# Design review: a minibinder for Helicobacter TsaE

The target is the tRNA threonylcarbamoyladenosine biosynthesis protein TsaE from Helicobacter.

Target sequence: MMNYRLIEADLYILCNDLRAMLKNGHIVLLQGEIGSGKTTLVRAFVEHTQKHKSTQVQSPTFSLALAYESAQYGAIYHYDMYRKSPQDMLELGLLDMLMQEGLHFVEWGDNNMQNLLKTSGFHVIGIHITPTQGQQDRIYEVSL

Starting binder sequence: MEKEINFNSKNKESREEAKEKIIEHLQKQLEILEKMKKNGVNSEEIDEKIEILIELIDIIKKQ

Computed backbone of the complex, before any changes:
């Protein structure tokens, strides 16, 4: 368990550590309430892996996933499971996508999804994001 | 470059190929766990994982 307390401007610190530990095929499950900073972290990471800061990263709430090019990983996939059951996601082809080469960020992945994916042979990293009361920083809890 | 992905737009043949690859992957994981059990590494955790994999394979085969 690693813990970070960061404002958005300092997310590059977490992104540096994540780039050192994440490999092709790894899955990052993001948990936290609405507005906690899940999409912001994905945006920061995608921008951190790219040579140019031109990518607009948005939540893929209206589609299964969005894909971004990355020199280090080939592709970075961003998924949103908000209000979807594991069965819903399996019917949408989630496992087929997770079998693709690249790095996978899944918003709203809960402990049941984490257990299912780990049991299925995937390498899963959990990140839980907690806002701080009345402050700009957030707490990032990273579990391997 | 951003690209929207929707699995429902894949043709039937591509979806069947992906399904077969997923099932093969899950069966390999199941074989690893069953070999561990046969070699005397037994636990409630291993039994639970085996049950999860069998159920998952069955669900995917029915899709």
């Amino acid at each position: 368990m690693m813990n970070y307390r960061l404002i958005e401007a300092d997310l590059y610190i977490l992104c540096n550590d994540l780039r050192a530990m994440l490999k092709n095929g790894h899955i990052v499950l993001l948990q936290g309430e609405i507005g906690s900073g899940k999409t912001t972290l994905v945006r920061a990471f995608v921008e951190h892996t790219q040579k140019h800061k031109s990518t607009q990263v948005q939540s893929p709430t209206f589609s299964l996933a969005l894909a971004y090019e990355s020199a280090q990983y080939g592709a970075i996939y961003h998924y949103d499971m908000y209000r979807k059951s594991p069965q819903d996601m399996l019917e949408l082809g989630l496992l087929d996508m997770l079998m693709q080469e690249g790095l996978h960020f899944v918003e709203w992945g809960d402990n049941n999804m984490q257990n299912l994916l780990k049991t299925s042979g995937f390498h899963v990293i959990g990140i839980h994001i907690t806002p701080t009361q009345g402050q700009q920083d957030r707490i990032y809890e990273v579990s391997l | 470059m951003e690209k929207e992905i929707n699995f429902n737009s894949k043709n039937k043949e591509s979806r069947e190929e992906a399904k077969e690859k997923i099932i093969e992957h899950l069966q390999k994981q199941l074989e690893i766990l069953e070999k561990m059990k046969k070699n005397g590494v037994n636990s409630e955790e291993i039994d639970e994982k085996i049950e999860i994999l069998i159920e998952l394979i069955d669900i995917i085969k029915k899709q």

All structures and binding outcomes described here are computational predictions, and none comes from an assay.

## Mutant 1

Substituting Q to R at position 63, the binder's C-terminus, gives a mutant that far outperforms the starting design in silico. Q63 only grazes target L90 and E91. R63 rests against E91, hydrogen bonds to the L90 backbone and forms a salt bridge with target D96, so its reach and positive charge probably suit this acidic patch. Binder K10 gives up its own salt bridge to D96, while binder I22 and I59 gain contact with target M99 and L90, respectively. R63 is carried forward.

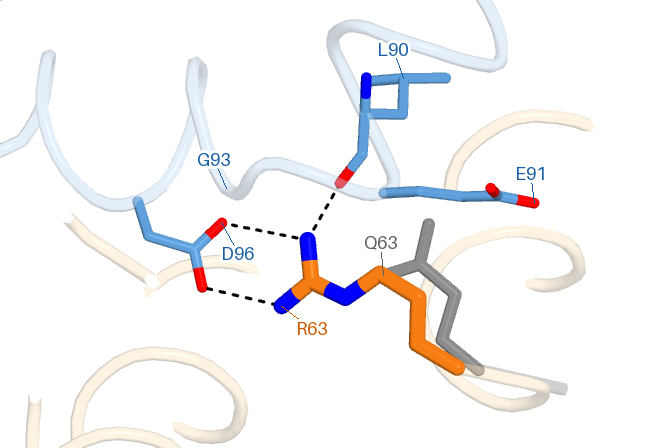
Q to R at position 63 beside target L90, E91, G93 and D96, with the old side chain gray, the new one orange and target residues blue. Here and below, any dashes link polar atoms that lie close in one sampled model; some don't hold up in repeat predictions, and the text doesn't count them.

## Mutant 2

This mutant pairs E to Y at position 4 with K to T at position 49, and it underperforms the best design so far by a wide margin. E4, on the binder's strand, lies against target S63 and L66, and K49, on helix 2, against target T119. The mutant has no reliable predicted placement, so the added ring and the shortened side chain cannot be judged separately.

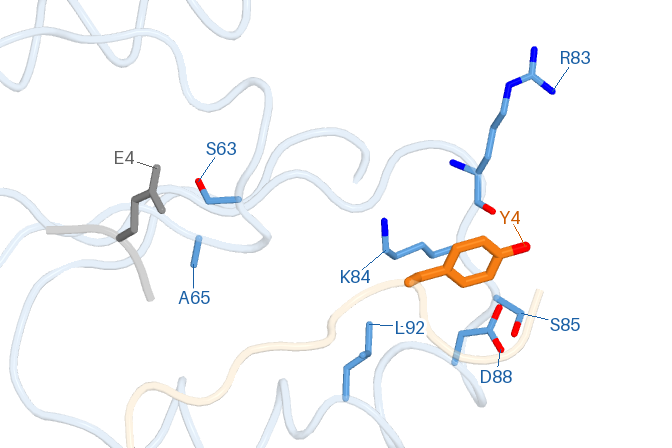
E to Y at position 4, overlaid on the earlier pose, near target S63, A65, R83 and L92.

## Mutant 3

The substitutions are R to Y at position 15, I to V at position 22, I to T at position 52 and L to H at position 56. Together they underperform in silico, and the binder sits differently. Y15 meets target L90, L95, D96 and M99, whereas R15 has no lasting partner. Binder residue 22 moves from target L95, D96 and M99 to P86, Q87, L90 and L116. On helix 2, T52 leaves target T119, and H56 leaves target L90 and L116. Smaller or more polar side chains may undermine the original hydrophobic face.

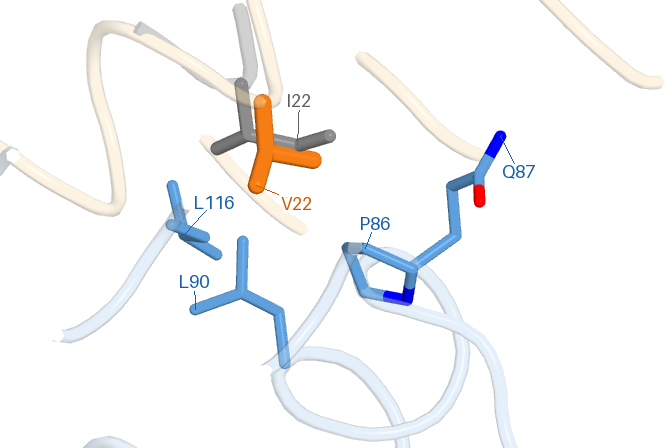
I to V at position 22, with the old binder overlaid on the new pose, beside target P86, Q87, L90 and L116.

## Mutant 4

With K to D at position 19 and I to E at position 52, the design underperforms heavily in silico. Binder K19 sits at the fringe of target D96, and binder I52 leans on target T119. No dependable pose emerges for the mutant. Repulsion near D96 and the loss of nonpolar packing are both plausible causes.

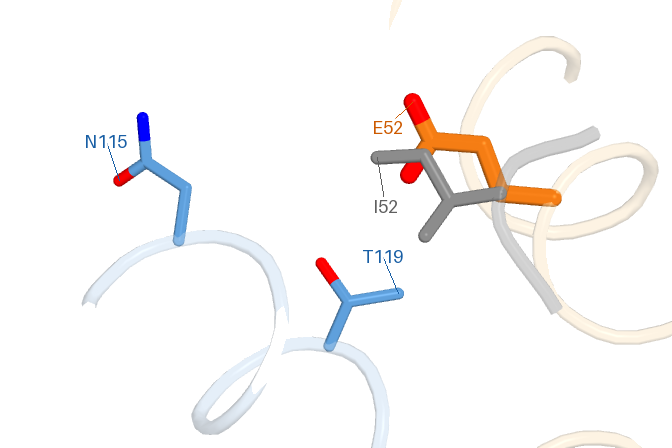
I to E at position 52, near target N115 and T119.

## Mutant 5

E to D at position 4, K to R at position 10, Q to I at position 29 and L to I at position 53 together greatly underperform the best design so far. Before the change, binder E4 touches target S63 and L66, Q29 touches target S120 and G121, L53 touches target T119, and K10 skims target Q100. The mutant's placement is uncertain, leaving no new contacts to explain the drop.

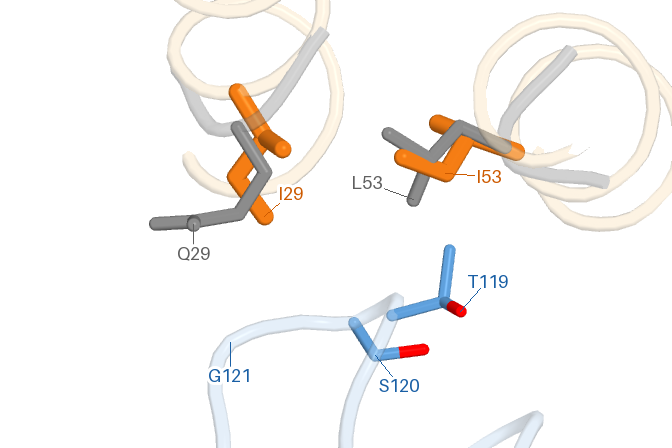
Q to I at position 29 and L to I at position 53, overlaid on the earlier pose, by target T119, S120 and G121.

## Mutant 6

Combining E to K at position 2 with H to W at position 25 leads to severe underperformance in silico. Binder E2 lies on target L66 and Y68. H25, on helix 1, contacts target M99 and hydrogen bonds to the backbone of target S120. Tryptophan may be too bulky there, but with no trustworthy pose, the charge reversal at position 2 is equally suspect.

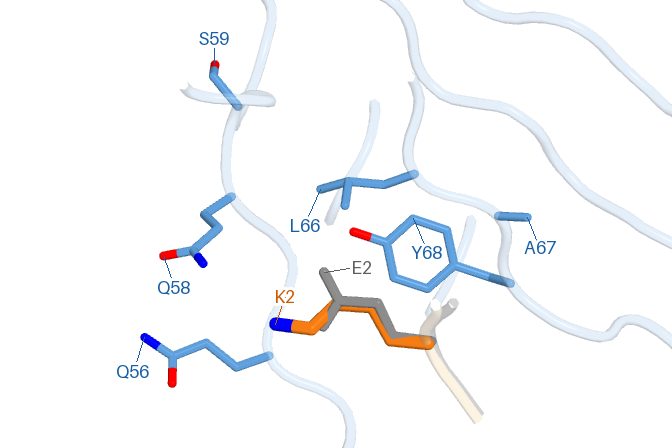
E to K at position 2, near target Q56, Q58, L66 and Y68.

## Mutant 7

This mutant carries E to K at position 2, R to K at position 15, H to Y at position 25 and R to K at position 63. It underperforms sharply and cannot be placed with confidence. Binder R15 has no stable contact to lose, but E2, H25 and R63 all sit at the interface. K63 keeps the charge, yet without arginine's broad guanidinium group it may struggle to link target L90 and D96.

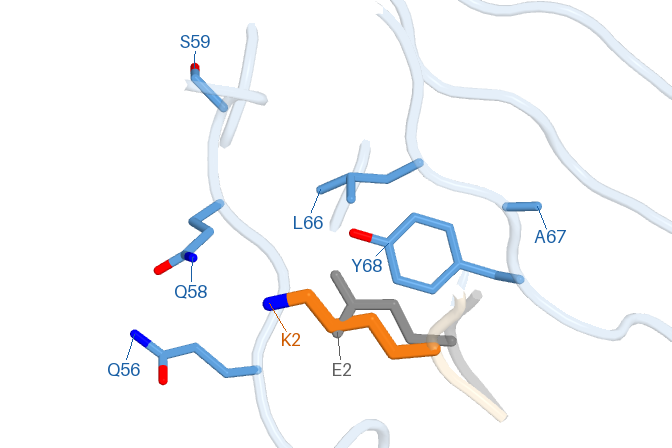
E to K at position 2, with target S59, L66, A67 and Y68.

## Mutant 8

On its own, Q to K at position 29 far underperforms the best design so far. Q29, on helix 1, fits against target S120 and G121 at the end of a target helix. The mutant yields no convincing pose, so lysine is costly in this background for reasons the contacts do not reveal.

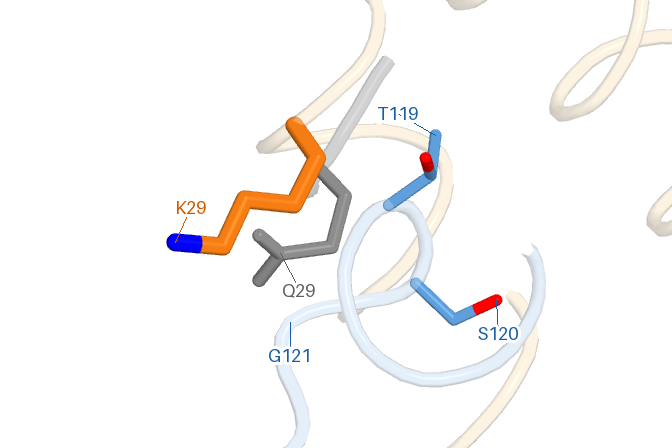
Q to K at position 29, beside target T119, S120 and G121.

## Mutant 9

The substitutions are E to N at position 4, I to L at position 5, F to Y at position 7 and K to M at position 10. In silico, the mutant is on a par with the best design so far and is not kept. Like I5, binder L5 pairs its backbone with target A65 and nestles among A65, A67, Y77 and M97. Binder N4 adds a hydrogen bond to target S63, Y7 adds one to target D96, and M10 has no steady partner. The new bonds bring no net gain, perhaps because they only replace bonds to water.

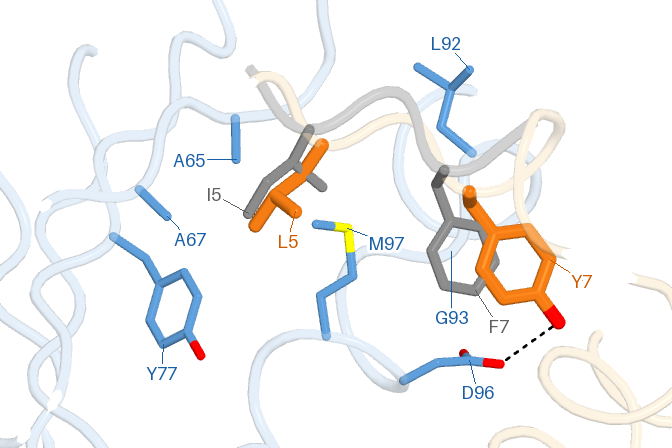
I to L at position 5 and F to Y at position 7, with target A65, Y77, D96 and M97.

## Mutant 10

E to H at position 2, I to V at position 5, F to H at position 7 and L to S at position 56 produce a mutant that underperforms markedly, falling far behind in silico. Binder positions 2, 5 and 7 all lose their hold on the target. In a different pose, S56 meets target L66 and A67, where the binder's strand otherwise lies. Reducing hydrophobic bulk on both the N-terminal segment and helix 2 probably leaves too little to anchor the original arrangement.

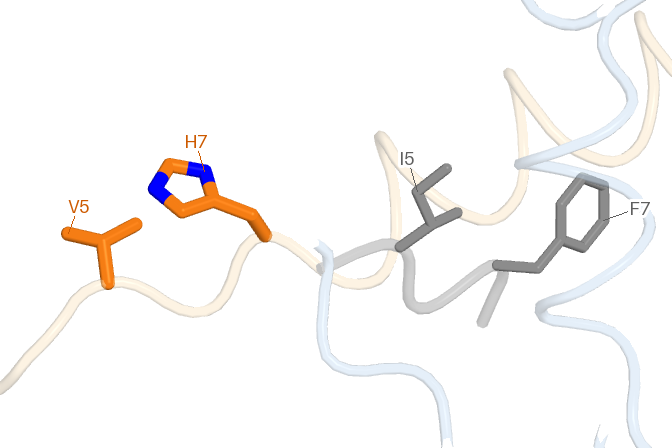
I to V at position 5 and F to H at position 7, with the old binder overlaid on the new pose.

## Mutant 11

Substituting I to L at position 22 leaves performance in silico about level, and I22 stays. Either side chain reaches from helix 1 to target L95, D96 and M99, which suggests that the site accepts both branching patterns at this size. Binder L56 loses touch with target L116 at no evident cost.

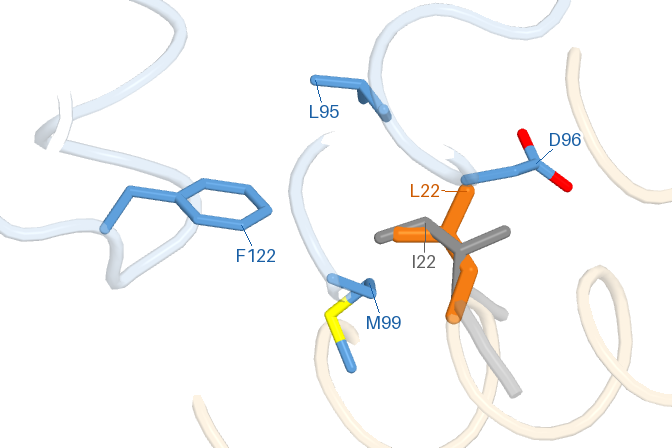
I to L at position 22, with target L95, D96, M99 and F122.

## Mutant 12

This mutant has E to L at position 2, I to L at position 5, L to F at position 53 and R to H at position 63. It greatly underperforms the best design so far, and its pose is unresolved. A short, mostly neutral histidine is unlikely to retain R63's salt bridge with target D96, and F53 may crowd target T119. L5 is tolerated in mutant 9, making it a less likely cause.

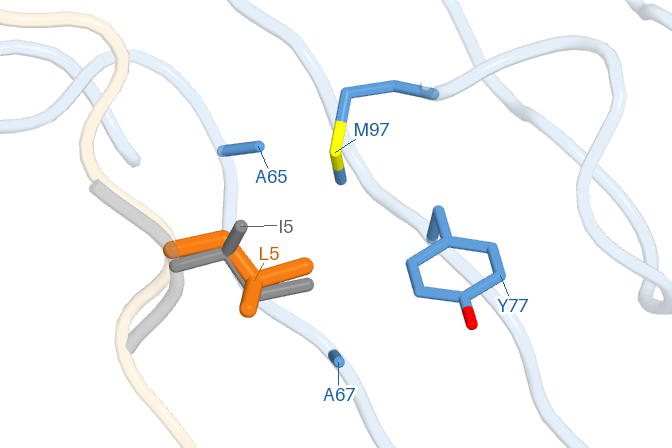
I to L at position 5, among target A65, A67, Y77 and M97.

## Mutant 13

With K to M at position 10 and A to L at position 18, the mutant outperforms the best design so far in silico. A18, on helix 1, hardly reaches target D96, whereas L18 lies against D96, M99 and Q100. Binder M10 loses K10's glancing contact with Q100, and binder E4 gains a hydrogen bond to target S63. Leucine filling unused space is the likelier explanation, although it is not tested alone. Both substitutions are carried forward.

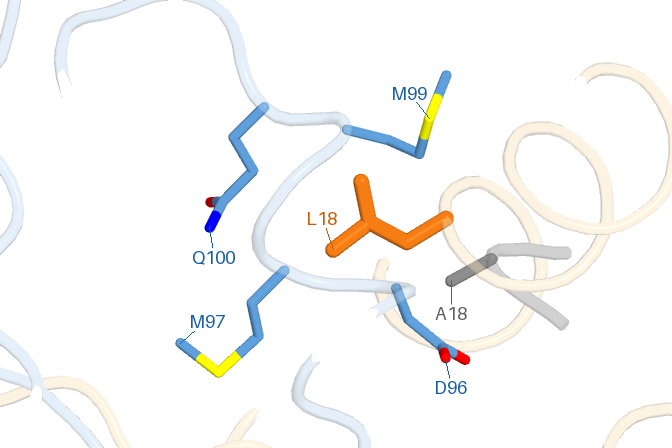
A to L at position 18, with target D96, M97, M99 and Q100.

## Mutant 14

L to H at position 18 and Q to A at position 29 together underperform by a large margin. Histidine puts a polar ring where leucine covers target D96, M99 and Q100, and alanine removes most of the side chain that meets target S120 and G121. Either could loosen helix 1, but there is no reliable pose to tell them apart.

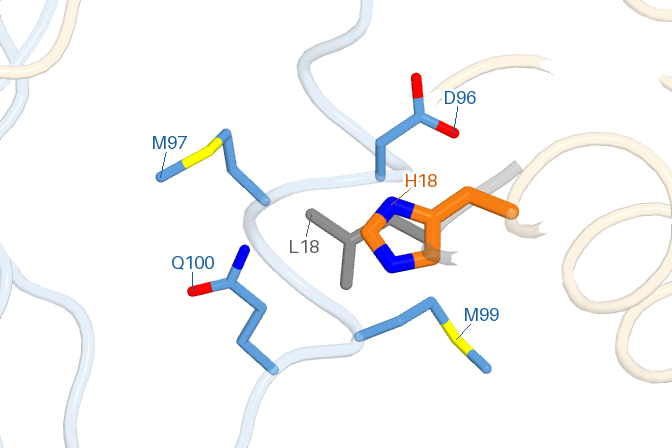
L to H at position 18, near target D96, M97, M99 and Q100.

## Mutant 15

Made alone, F to Y at position 7 roughly ties with the best design so far and is not adopted. Both rings, in the loop after the binder's strand, sit on target L92, G93, D96 and M97. The tyrosine hydroxyl adds a hydrogen bond to D96, but the shared ring packing appears to matter more.

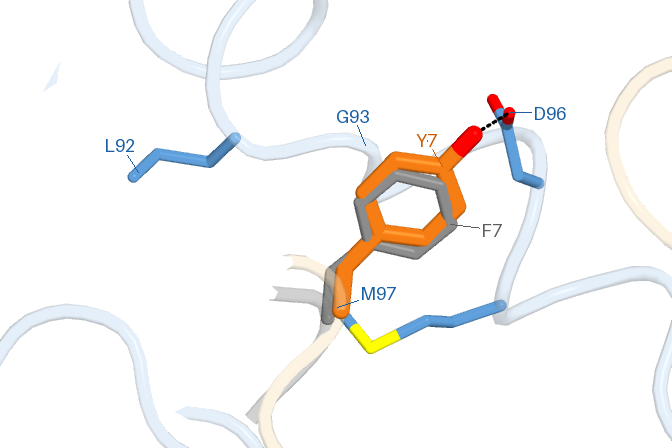
F to Y at position 7, with target L92, G93, D96 and M97.

## Mutant 16

Q to K at position 29, now in the design containing M10 and L18, again underperforms heavily in silico. Where Q29 rests on target S120 and G121, the lysine mutant has no credible placement. The added packing at binder position 18 is evidently not enough to compensate.

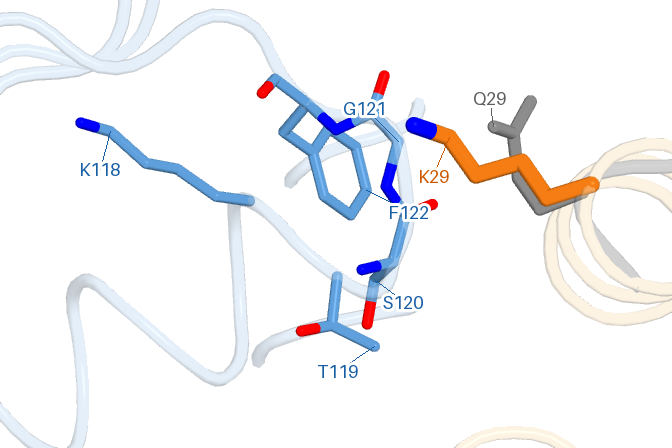
Q to K at position 29, overlaid on the earlier pose, near target K118, S120, G121 and F122.

## Mutant 17

H to K at position 25 makes little difference in silico, so H25 remains. Lysine gives up the hydrogen bond to the target S120 backbone but keeps contact with target M99 and G121 and adds F122. Binder E4 also loses its bond to target S63. Packing by lysine's long aliphatic stem may offset these losses, and neither bond looks essential.

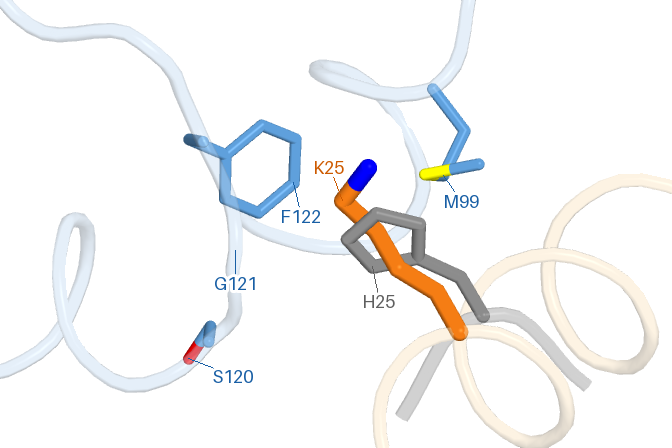
H to K at position 25, with target M99, S120, G121 and F122.

## Mutant 18

This mutant combines E to P at position 2, I to L at position 5, F to Y at position 7 and I to L at position 22. It outperforms the best design so far in silico, and all four substitutions are carried forward. Binder P2 stays on target Y68, L5 keeps the contacts of I5, and Y7 adds its hydrogen bond to target D96. Binder L22 retains target L95, D96 and M99 but leaves F122, which binder H25 now touches. Binder K21 gains a hydrogen bond to the target M99 backbone, while E4 and L56 lose target S63 and L116, respectively.

L5, Y7 and L22 each appear in earlier mutants with unchanged performance. The gain may come from proline stiffening the approach to the strand or from small effects adding up, and no mutant separates these possibilities.

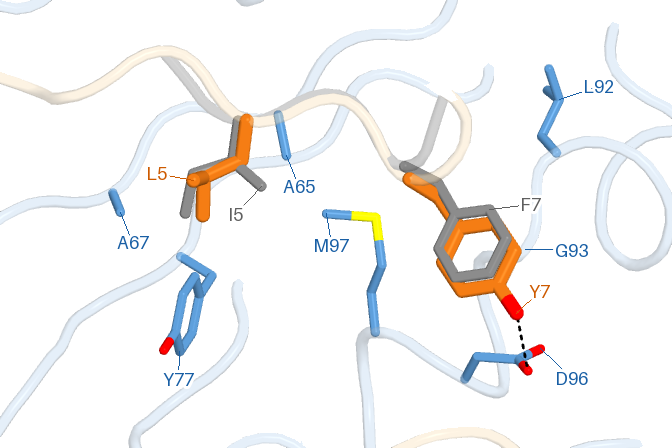
I to L at position 5 and F to Y at position 7, with target A67, Y77, L92, D96 and M97.

## Mutant 19

M to N at position 1 together with Q to K at position 29 performs about as well as the best design so far, and neither is kept. Binder residue 1 trades a faint contact with target A67 for one with T55. Binder K29 keeps glutamine's contacts with target S120 and G121 and adds T119. Given mutants 8 and 16, lysine's effect depends on its background. The substitutions from mutant 18 may steady the interface enough to accommodate it, though a role for N1 cannot be excluded.

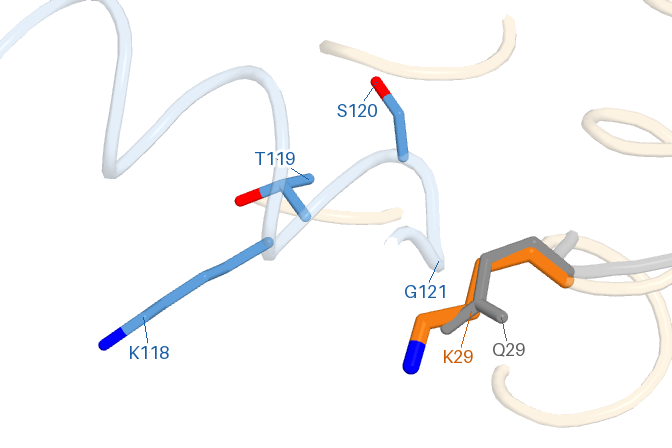
Q to K at position 29, with target K118, T119, S120 and G121.

## The final design and what the target favors

Mutant 18 is the best design overall. It far outperforms the start in silico and has a confidently predicted interface. Its new residues are P2, L5, Y7, M10, L18, L22 and R63.

Final binder sequence: MPKELNYNSMNKESREELKEKLIEHLQKQLEILEKMKKNGVNSEEIDEKIEILIELIDIIKKR

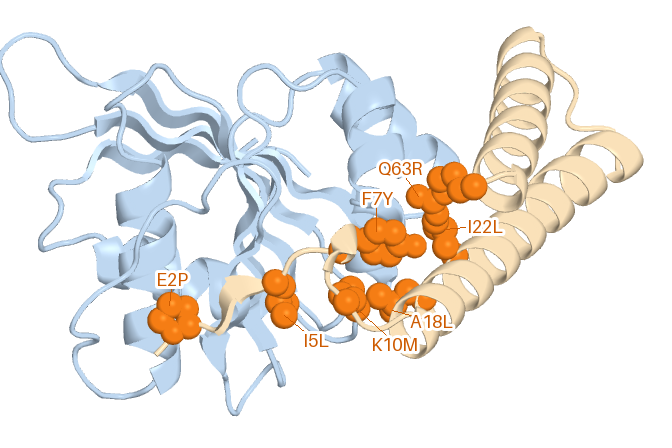
The whole final complex, with the target pale blue, the binder pale orange and side chains that differ from the start as orange spheres.

The predictions favor a binder strand whose backbone pairs with target A67 and A65 through positions 3 and 5. Isoleucine or leucine fits position 5, against target Y77 and M97. Phenylalanine or tyrosine fits position 7, over target L92, G93 and D96, and proline is accepted at position 2.

On helix 1, they favor leucine at position 18 and leucine or isoleucine at position 22, covering the target surface around D96 and M99. Position 25 takes histidine or lysine, and glutamine is the dependable choice at position 29. On helix 2, the favored designs keep K49, I52 and L53 against target T119 and L56 against target L90. The clearest single gain is arginine at position 63, linking the target's L90 backbone to D96.

The predictions disfavor mutants that replace R63, make positions 18, 52 or 56 polar, or put lysine at position 2 with a larger aromatic ring at position 25, although all these warnings rest on combined substitutions. Lysine at position 29 is risky even alone. An extra hydrogen bond does not by itself improve predicted binding, so the predictions favor preserving the hydrophobic contacts and the arginine salt bridge first.